The target is a bacterial sulfite oxidase-like oxidoreductase: MIPPNQNKVDDLIQLDLGYIPDISVEDYRLTINGFVDNPVILTYADIVNIGNDKVIDDFHCVTGWTKESAEWKGVLSKKIIAEVKPHKYAKHVLIASYDGYTTNVGIDFLLKDNSILAIKYGGEVLTPEHGFPVRLVIPGKYAYKSAKWVKAVTFLDKEELGYWEQRGYSNSADPFKEERYASER

The starting design is a 66-residue minibinder: MKMKIKITPLSKNNVKLKIILALGIIMRYRFKKSKGEEYSRIVLKSAARFQRHLERIERRERRERQ

Structure prediction before any mutation:
């Protein structure tokens, strides 16, 4: 089902902040830290060796387009959470990208069966424009929560808003409730 | 074959698209021409909605500096 005021597209639309990081596979590191029992730093090879999960779900952009049945391959984020064991009060997650972008989400969305640290889209390795080497995809939210070139996932006991959440886009990012913009308060 | 982002001018209204792409020093849209007219139309609608949001942010920041 297409959310309110969305146009269906046949493929992802590329949108970036004017800079696409040039990250080699050998240099890539994903840091997972914060209020967790077992902080880790994952290499690209680590993610590839773990990554046998597949998610097929719709991908929604706050600017008004939806790609139906987007296919992602990688590691379900809930598997990573099971390994790092966030503290029970660490309900807030700040996600940082190699280009300096940030976004935030509640841990509950990373525990869903459809949130994935993706290395492939549509059967092919991610292009740089769409998040090579690794993208954290959260299909239940508008796409600004699905951070490209993910560098760090930090578990926190207090909410810290990310880049677009500070700049007028909603914190909830719910496509089916059409929650695009922050309240004026 | 190298993919190039090219906005094909179809009318005088593409002058406004160039302004959107000039703002793309901050944000950029890229797409393949082979995706067809409907895809291109949706890209332009997405870009326009995003531009209106950026303009809203800029106006708010200007008022806060006064």
């Amino acid at each position: 089902m297409i959310p309110p005021n969305q146009n269906k597209v046949d493929d992802l639309i590329q949108l970036d902040l004017g800079y696409i990081p040039d990250i080699s596979v050998e240099d890539y590191r994903l840091t997972i830290n914060g209020f967790v029992d077992n902080p880790v730093i994952l290499t690209y090879a680590d993610i590839v060796n773990i990554g046998n999960d597949k998610v097929i779900d719709d991908f929604h952009c706050v600017t008004g387009w939806t790609k139906e049945s987007a296919e992602w391959k990688g590691v379900l984020s809930k598997k990573i959470i099971a390994e790092v064991k966030p503290h029970k009060y660490a309900k807030h997650v700040l996600i940082a990208s190699y280009d300096g972008y940030t976004t935030n989400v509640g841990i509950d969305f990373l525990l869903k069966d459809n949130s994935i640290l993706a290395i492939k889209y549509g059967g092919e390795v991610l292009t740089p424009e769409h998040g090579f080497p690794v993208r954290l995809v959260i299909p239940g939210k508008y796409a600004y929560k699905s951070a490209k070139w993910v560098k760090a996932v930090t578990f926190l006991d207090k909410e810290e808003l990310g880049y677009w959440e500070q700049r007028g886009y909603s914190n909830s990012a719910d496509p089916f409730k059409e929650e695009r913009y922050a309240s004026e308060r | 074959m190298k993919m190039k982002i090219k906005i094909t001018p179809l009318s005088k209204n593409n002058v406004k698209l160039k302004i959107i792409l000039a703002l793309g020093i901050i944000m950029r849209y890229r797409f393949k021409k082979s995706k067809g007219e409907e895809y291109s139309r949706i890209v332009l609608k997405s870009a326009a909605r995003f531009q209106r949001h950026l303009e809203r942010i800029e106006r708010r920041e200007r008022r806060e500096r006064q």

The site is built mostly from loops. The binder's third strand forms backbone hydrogen bonds along the target stretch from Q14 to G18. Its first helix runs from the target's acidic D11, past T63, to a patch containing the aromatic residues W164, Y169 and Y181. All structures and outcomes here are computed predictions, and real binding may differ. Each design is made from the best one so far, the incumbent, and compared with it.

## Design 1: K45R+S46D

On the binder's helix, K45 grazes target N7, and S46 hydrogen-bonds to target T63. K45R+S46D is predicted to be a loss for binding, and no reliable pose emerges. Burying a charge in place of a small hydroxyl could be costly, but the two replacements are not tested separately.

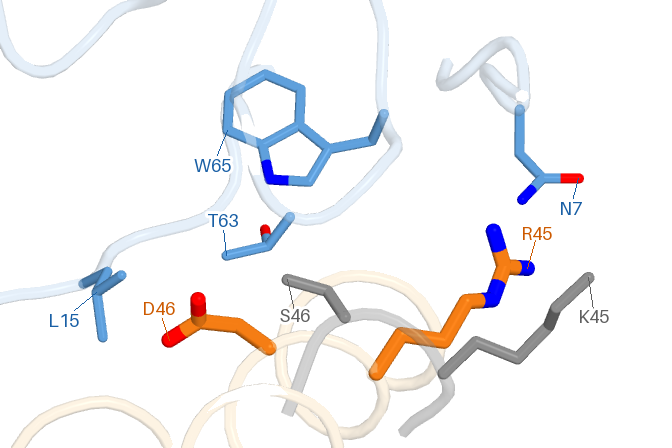
K45R+S46D near target N7, T63 and W65, with old side chains in gray, new ones in orange and target residues in blue. Each close-up shows one of several predicted models, with close polar atoms joined by dashes; the discussion ignores those that don't recur across predictions.

## Design 2: R28Y

R28, on the binder's strand, pairs its backbone with target D16, forms a salt bridge to the same residue and rests against target G18. With R28Y, the binder is expected to bind less readily. Its placement becomes uncertain, perhaps because tyrosine has no positive charge to offer the aspartate.

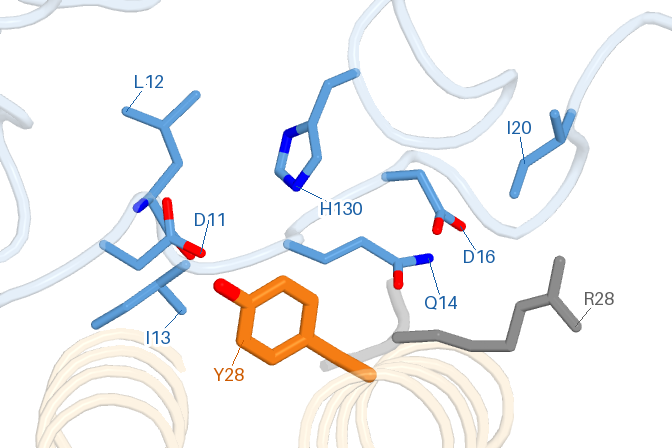
R28Y overlaid on the earlier pose, with target Q14, D16 and I20.

## Design 3: H53L

The helix residue H53 hydrogen-bonds to the backbone of target R167 and lies against target G168, Y169 and Y181. Once H53L is made, the modelled interaction is undermined, leaving no dependable contacts to inspect. Leucine can pack, but its side chain cannot hydrogen-bond, which may matter beside exposed target backbone.

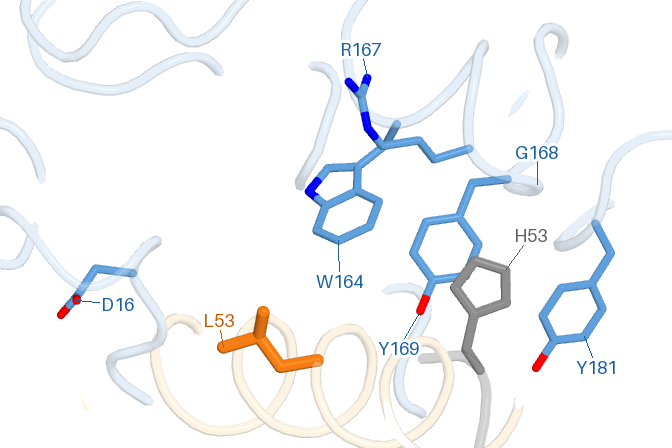
H53L overlaid on the earlier pose, with target R167, G168, Y169 and Y181.

## Design 4: I25L+M27A

On the binder's strand, I25 has no steady partner, while M27 nestles among target L15, D16, L17 and W164. The I25L+M27A variant is predicted to bind less tightly than the incumbent, and its pose is unresolved. Shortening methionine to alanine plausibly leaves a hydrophobic gap, though I25L may also contribute.

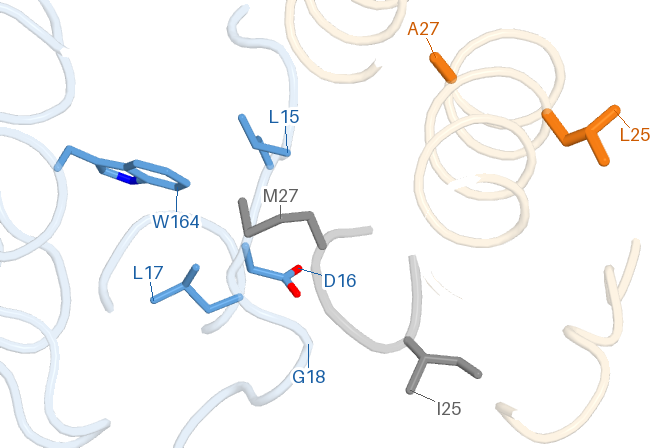
I25L+M27A overlaid on the earlier pose, with target L15, L17 and W164.

## Design 5: R60K

R60 lies far along the binder's helix, just brushing target R167 and G168. R60K is predicted to be binding-neutral. The lysine makes no lasting contact, suggesting that the arginine's light touch adds little. The replacement is not kept, and the starting design remains the incumbent.

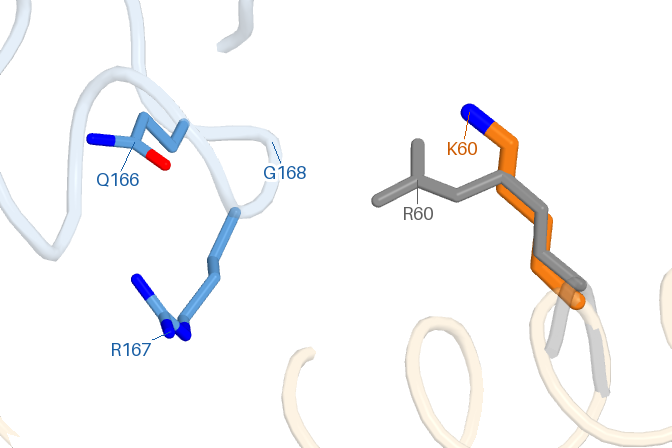
R60K beside target Q166, R167 and G168.

## Design 6: F50Y+L54Y

F50 packs against target T63, W164 and Y169, and L54, a helical turn away, also meets target W164. Carrying F50Y+L54Y, the binder is expected to engage the target less readily. No clear docking is found. The added hydroxyls or the extra bulk may fit poorly against this aromatic patch.

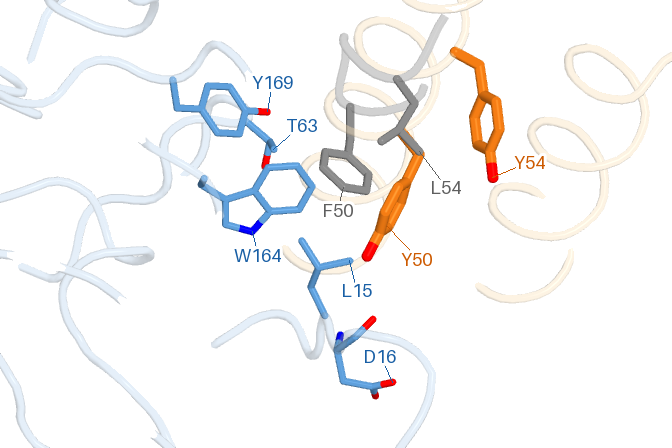
F50Y+L54Y overlaid on the earlier pose, with target T63, W164 and Y169.

## Design 7: R49D

The helix residue R49 leans on target T63 and sits near another positive charge, target R180. Once R49D reverses the charge, the predicted interaction is weakened, with no trustworthy pose. Aspartate might seem a better neighbor for an arginine, but losing the long side chain's packing may outweigh any electrostatic relief.

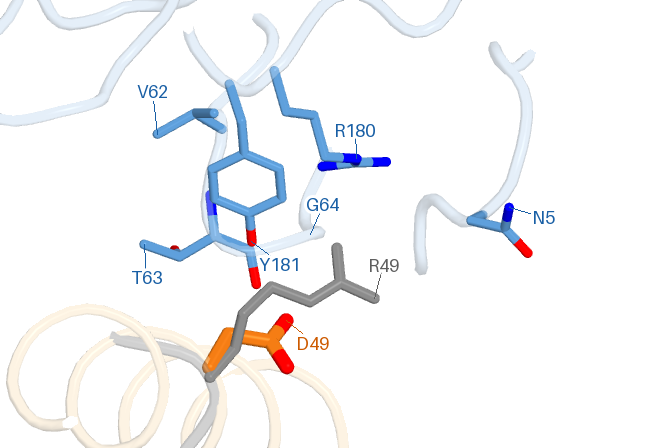
R49D overlaid on the earlier pose, with target T63, R180 and Y181.

## Design 8: K35S+I57T

These positions lie far apart on the binder's helix: K35 forms a salt bridge with target D11, and I57 touches target R167. K35S+I57T is a computed loss for binding, and the binder cannot be placed reliably. Either small polar residue could fail to supply the contact its predecessor made.

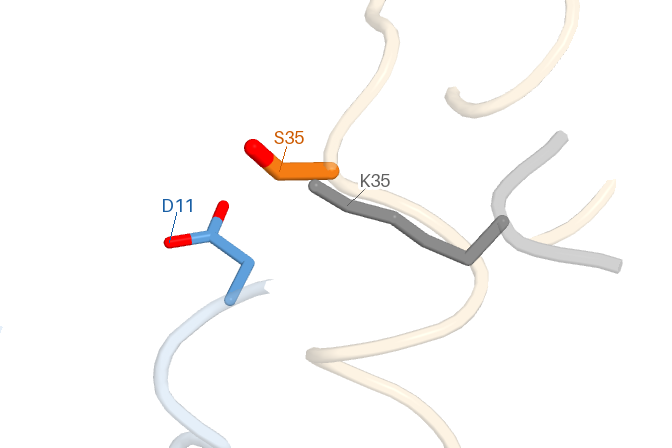
K35S overlaid on the earlier pose, with target D11.

## Design 9: R49F+H53L

On neighboring turns of the helix, R49 contacts target T63 and H53 bonds to the backbone of target R167. The R49F+H53L variant is predicted to bind less tightly than the incumbent and has no well-defined pose. H53L is already unfavorable alone, so the result shows only that phenylalanine at 49 does not rescue it.

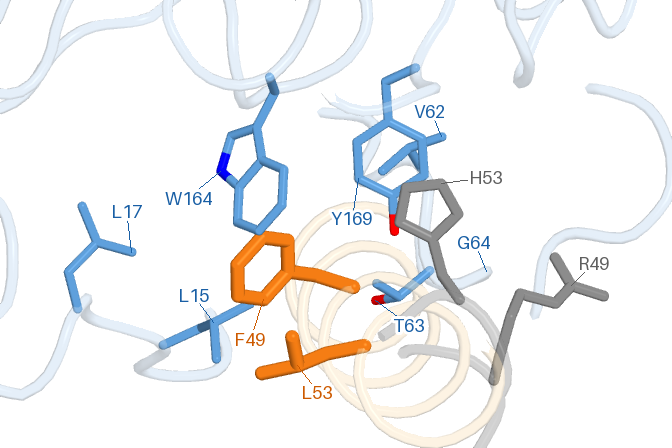
R49F+H53L overlaid on the earlier pose, with target T63, W164 and Y169.

## Design 10: R28F

This replacement puts a nonpolar ring at R28, the strand's salt-bridge partner for target D16. With R28F, the binder is expected to bind less readily, and its position is uncertain. Phenylalanine and tyrosine fare alike, which points to the missing charge or the ring shape more than to tyrosine's hydroxyl.

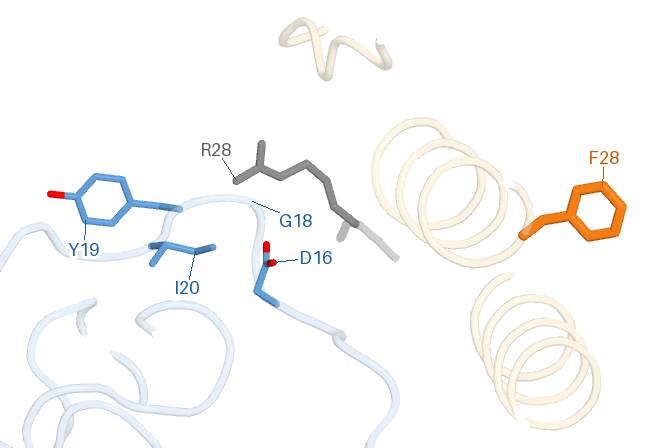
R28F overlaid on the earlier pose, with target D16, G18, Y19 and I20.

## Design 11: A48R+I57K

On the binder's helix, A48 has no steady target contact, while I57 rests on target R167. Once A48R+I57K is made, the modelled interaction is greatly strengthened, and this design becomes the incumbent.

Neither new side chain holds a steady contact, but the binder shifts. Its I25 now packs against target W164 and R167, and its R28 hydrogen-bonds to the backbone of target L17. In exchange, binder M27 leaves target L17, binder Y29 leaves target I13, and binder K35 loses its salt bridge to target D11. The gain may come from this reseating, or from added positive charge near a site with several acidic residues. Neither replacement can be credited alone.

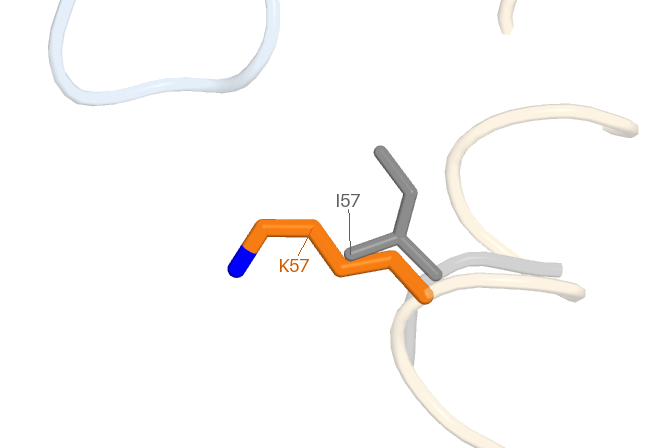
I57K, with the old binder overlaid on the new pose and no target residue close enough to draw.

## Design 12: R41E

In the new incumbent, the helix residue R41 only skims target N7. The R41E variant is predicted to bind far less tightly. The glutamate finds no steady partner, and binder R28 loses its packing against target L17. These small changes hardly explain so large a drop, though longer-range repulsion from the site's aspartates is possible.

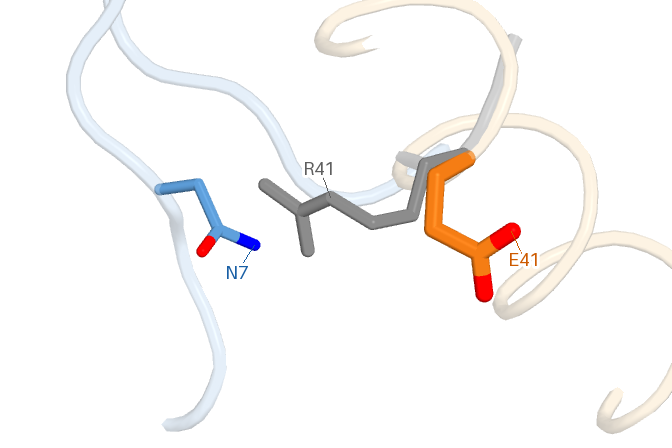
R41E beside target N7.

## Design 13: V43L+L54D

Both helix residues now make only glancing contacts, V43 with target I13 and T63, and L54 with target R167. V43L+L54D is predicted to be a large loss for binding, with no reliable pose. Leucine may crowd position 43, or aspartate may destabilize the helix and its hydrophobic packing at 54.

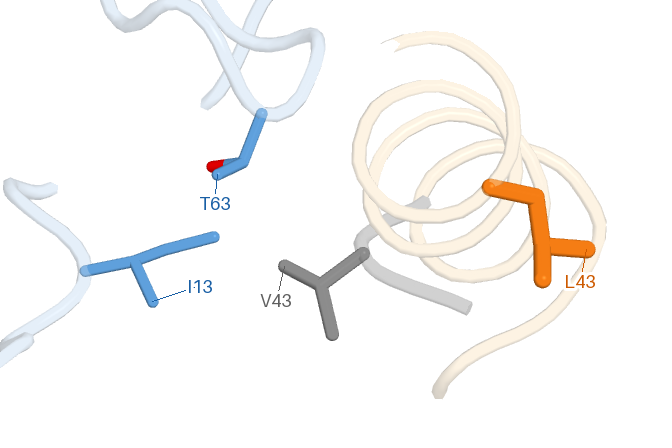
V43L overlaid on the earlier pose, with target I13 and T63.

## Design 14: Y29R+R30K

On the strand, Y29 lies against target L15 and T63. Its neighbor R30 pairs backbones with target Q14, touches target Q14 and I20, and forms a salt bridge with target D16. With Y29R+R30K, the binder is expected to bind far less readily, and its contacts are unresolved. Arginine may suit the leucine surface poorly, while lysine keeps the charge at 30 but has less reach.

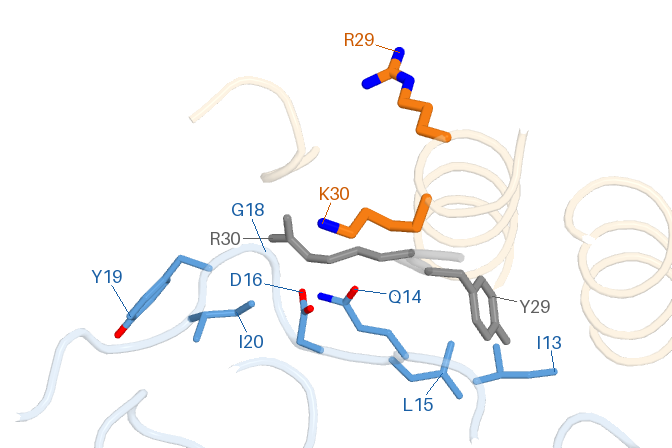
Y29R+R30K near target Q14, L15, D16 and I20.

## Design 15: R30S+I42L

R30 links the strand to target Q14, D16 and I20, while I42 seats the helix against target N7, G64 and W65. Once R30S+I42L is made, the computed interaction is severely undermined. No convincing pose remains. Serine cannot keep the salt bridge to target D16, a plausible cause, although leucine's different branching could also disturb the fit.

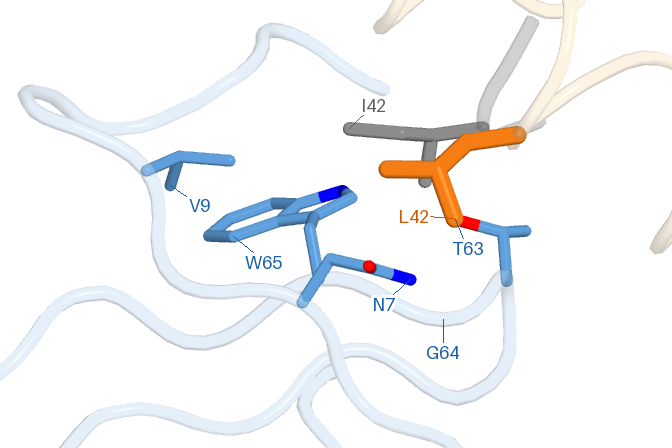
I42L near target N7, G64 and W65.

## Design 16: R30K+S46Q

Here R30, the partner of target D16, changes along with the helix residue S46, which bonds to the backbone of target V62 and touches target T63. The R30K+S46Q variant is predicted to bind far less tightly than the incumbent. The pose moves, and neither new residue keeps a steady contact. Binder M27 and R28 also lose their packing against target L15 and L17, respectively. Glutamine may be too long for serine's close approach, but lysine could share the blame.

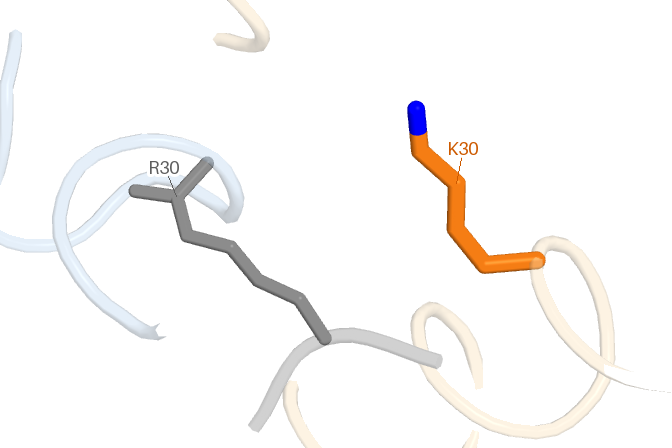
R30K, with the old binder overlaid on the new pose and no target residue close enough to draw.

## Design 17: I25V

Since the shift in design 11, the strand residue I25 rests against target W164 and R167. I25V is a predicted gain for binding and joins A48R+I57K in the incumbent. Valine keeps the contact with target W164 and gives up R167, while binder Y29 regains target I13. Removing one carbon from a branched hydrophobic side chain may let the strand settle more comfortably.

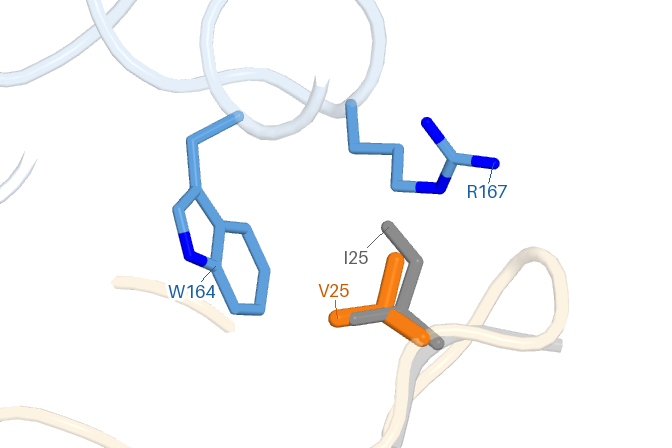
I25V beside target W164 and R167.

## Design 18: R28Y+H53Y

R28 now hydrogen-bonds to the target backbone at D16 and L17. On the helix, H53 bonds to the backbone of target G168 and touches target Y181. With R28Y+H53Y, the binder is expected to bind far less readily, and it cannot be docked with confidence. R28Y is unfavorable alone in design 2 and may be again here, while the effect of the larger ring at 53 is not isolated.

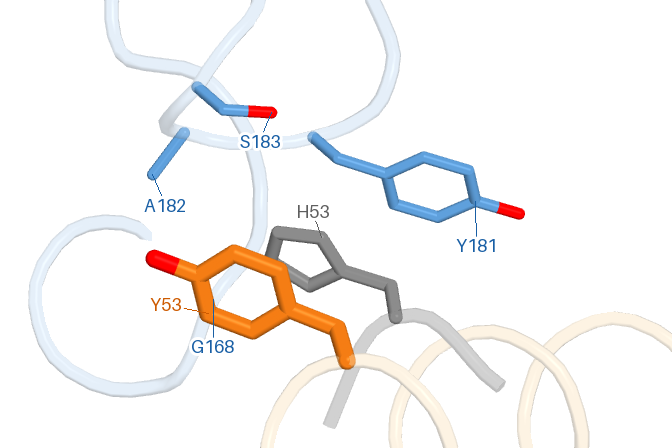
H53Y overlaid on the earlier pose, with target G168, Y181, A182 and S183.

## What this target wants

The best design overall is I25V+A48R+I57K, with a confidently modelled interface and far better predicted binding than the start: MKMKIKITPLSKNNVKLKIILALGVIMRYRFKKSKGEEYSRIVLKSARRFQRHLERKERRERRERQ

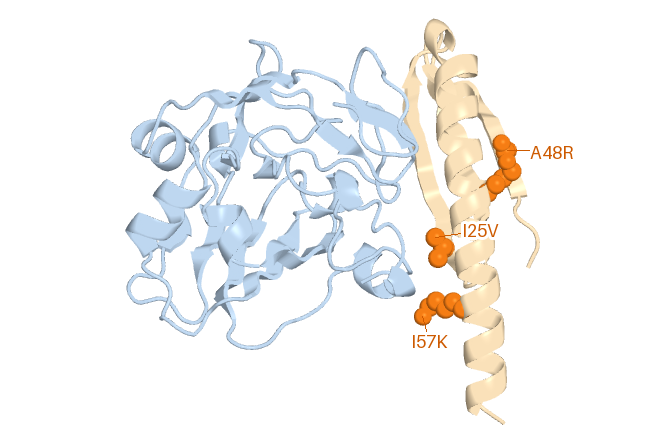
The final complex, with the target in pale blue, the binder in pale orange and the side chains changed by I25V+A48R+I57K as orange spheres.

The predictions favor a binder strand that pairs with the target backbone at Q14 and D16 and carries arginines at 28 and 30. In the final pose, R28 reaches the backbone of target L17, and R30 supplies the salt bridge to target D16. Hydrophobic side chains complete the strand: a compact V25 on target W164, M27 among target L15, W164 and Y169, and Y29 on target I13 and L15.

Along the helix, the favored design uses K35 and Y39 to engage target D10, and branched I42 and V43 to pack near target W65 and I13. A small S46 hydrogen-bonds to the target backbone at V62 and T63, and R49 pairs with target E178. The aromatic F50 and hydrogen-bonding H53 cover target G168 and Y181. Basic residues at 48 and 57 are favored as a pair, despite having no steady contacts.

The predictions argue against aromatic rings at binder position 28, leucine at 53 and acidic residues at 41 or 49. Every design that adds an acidic residue fares worse. Enlarging S46, trimming M27 and placing tyrosines at 50 and 54 also look unfavorable, though that evidence comes only from paired replacements.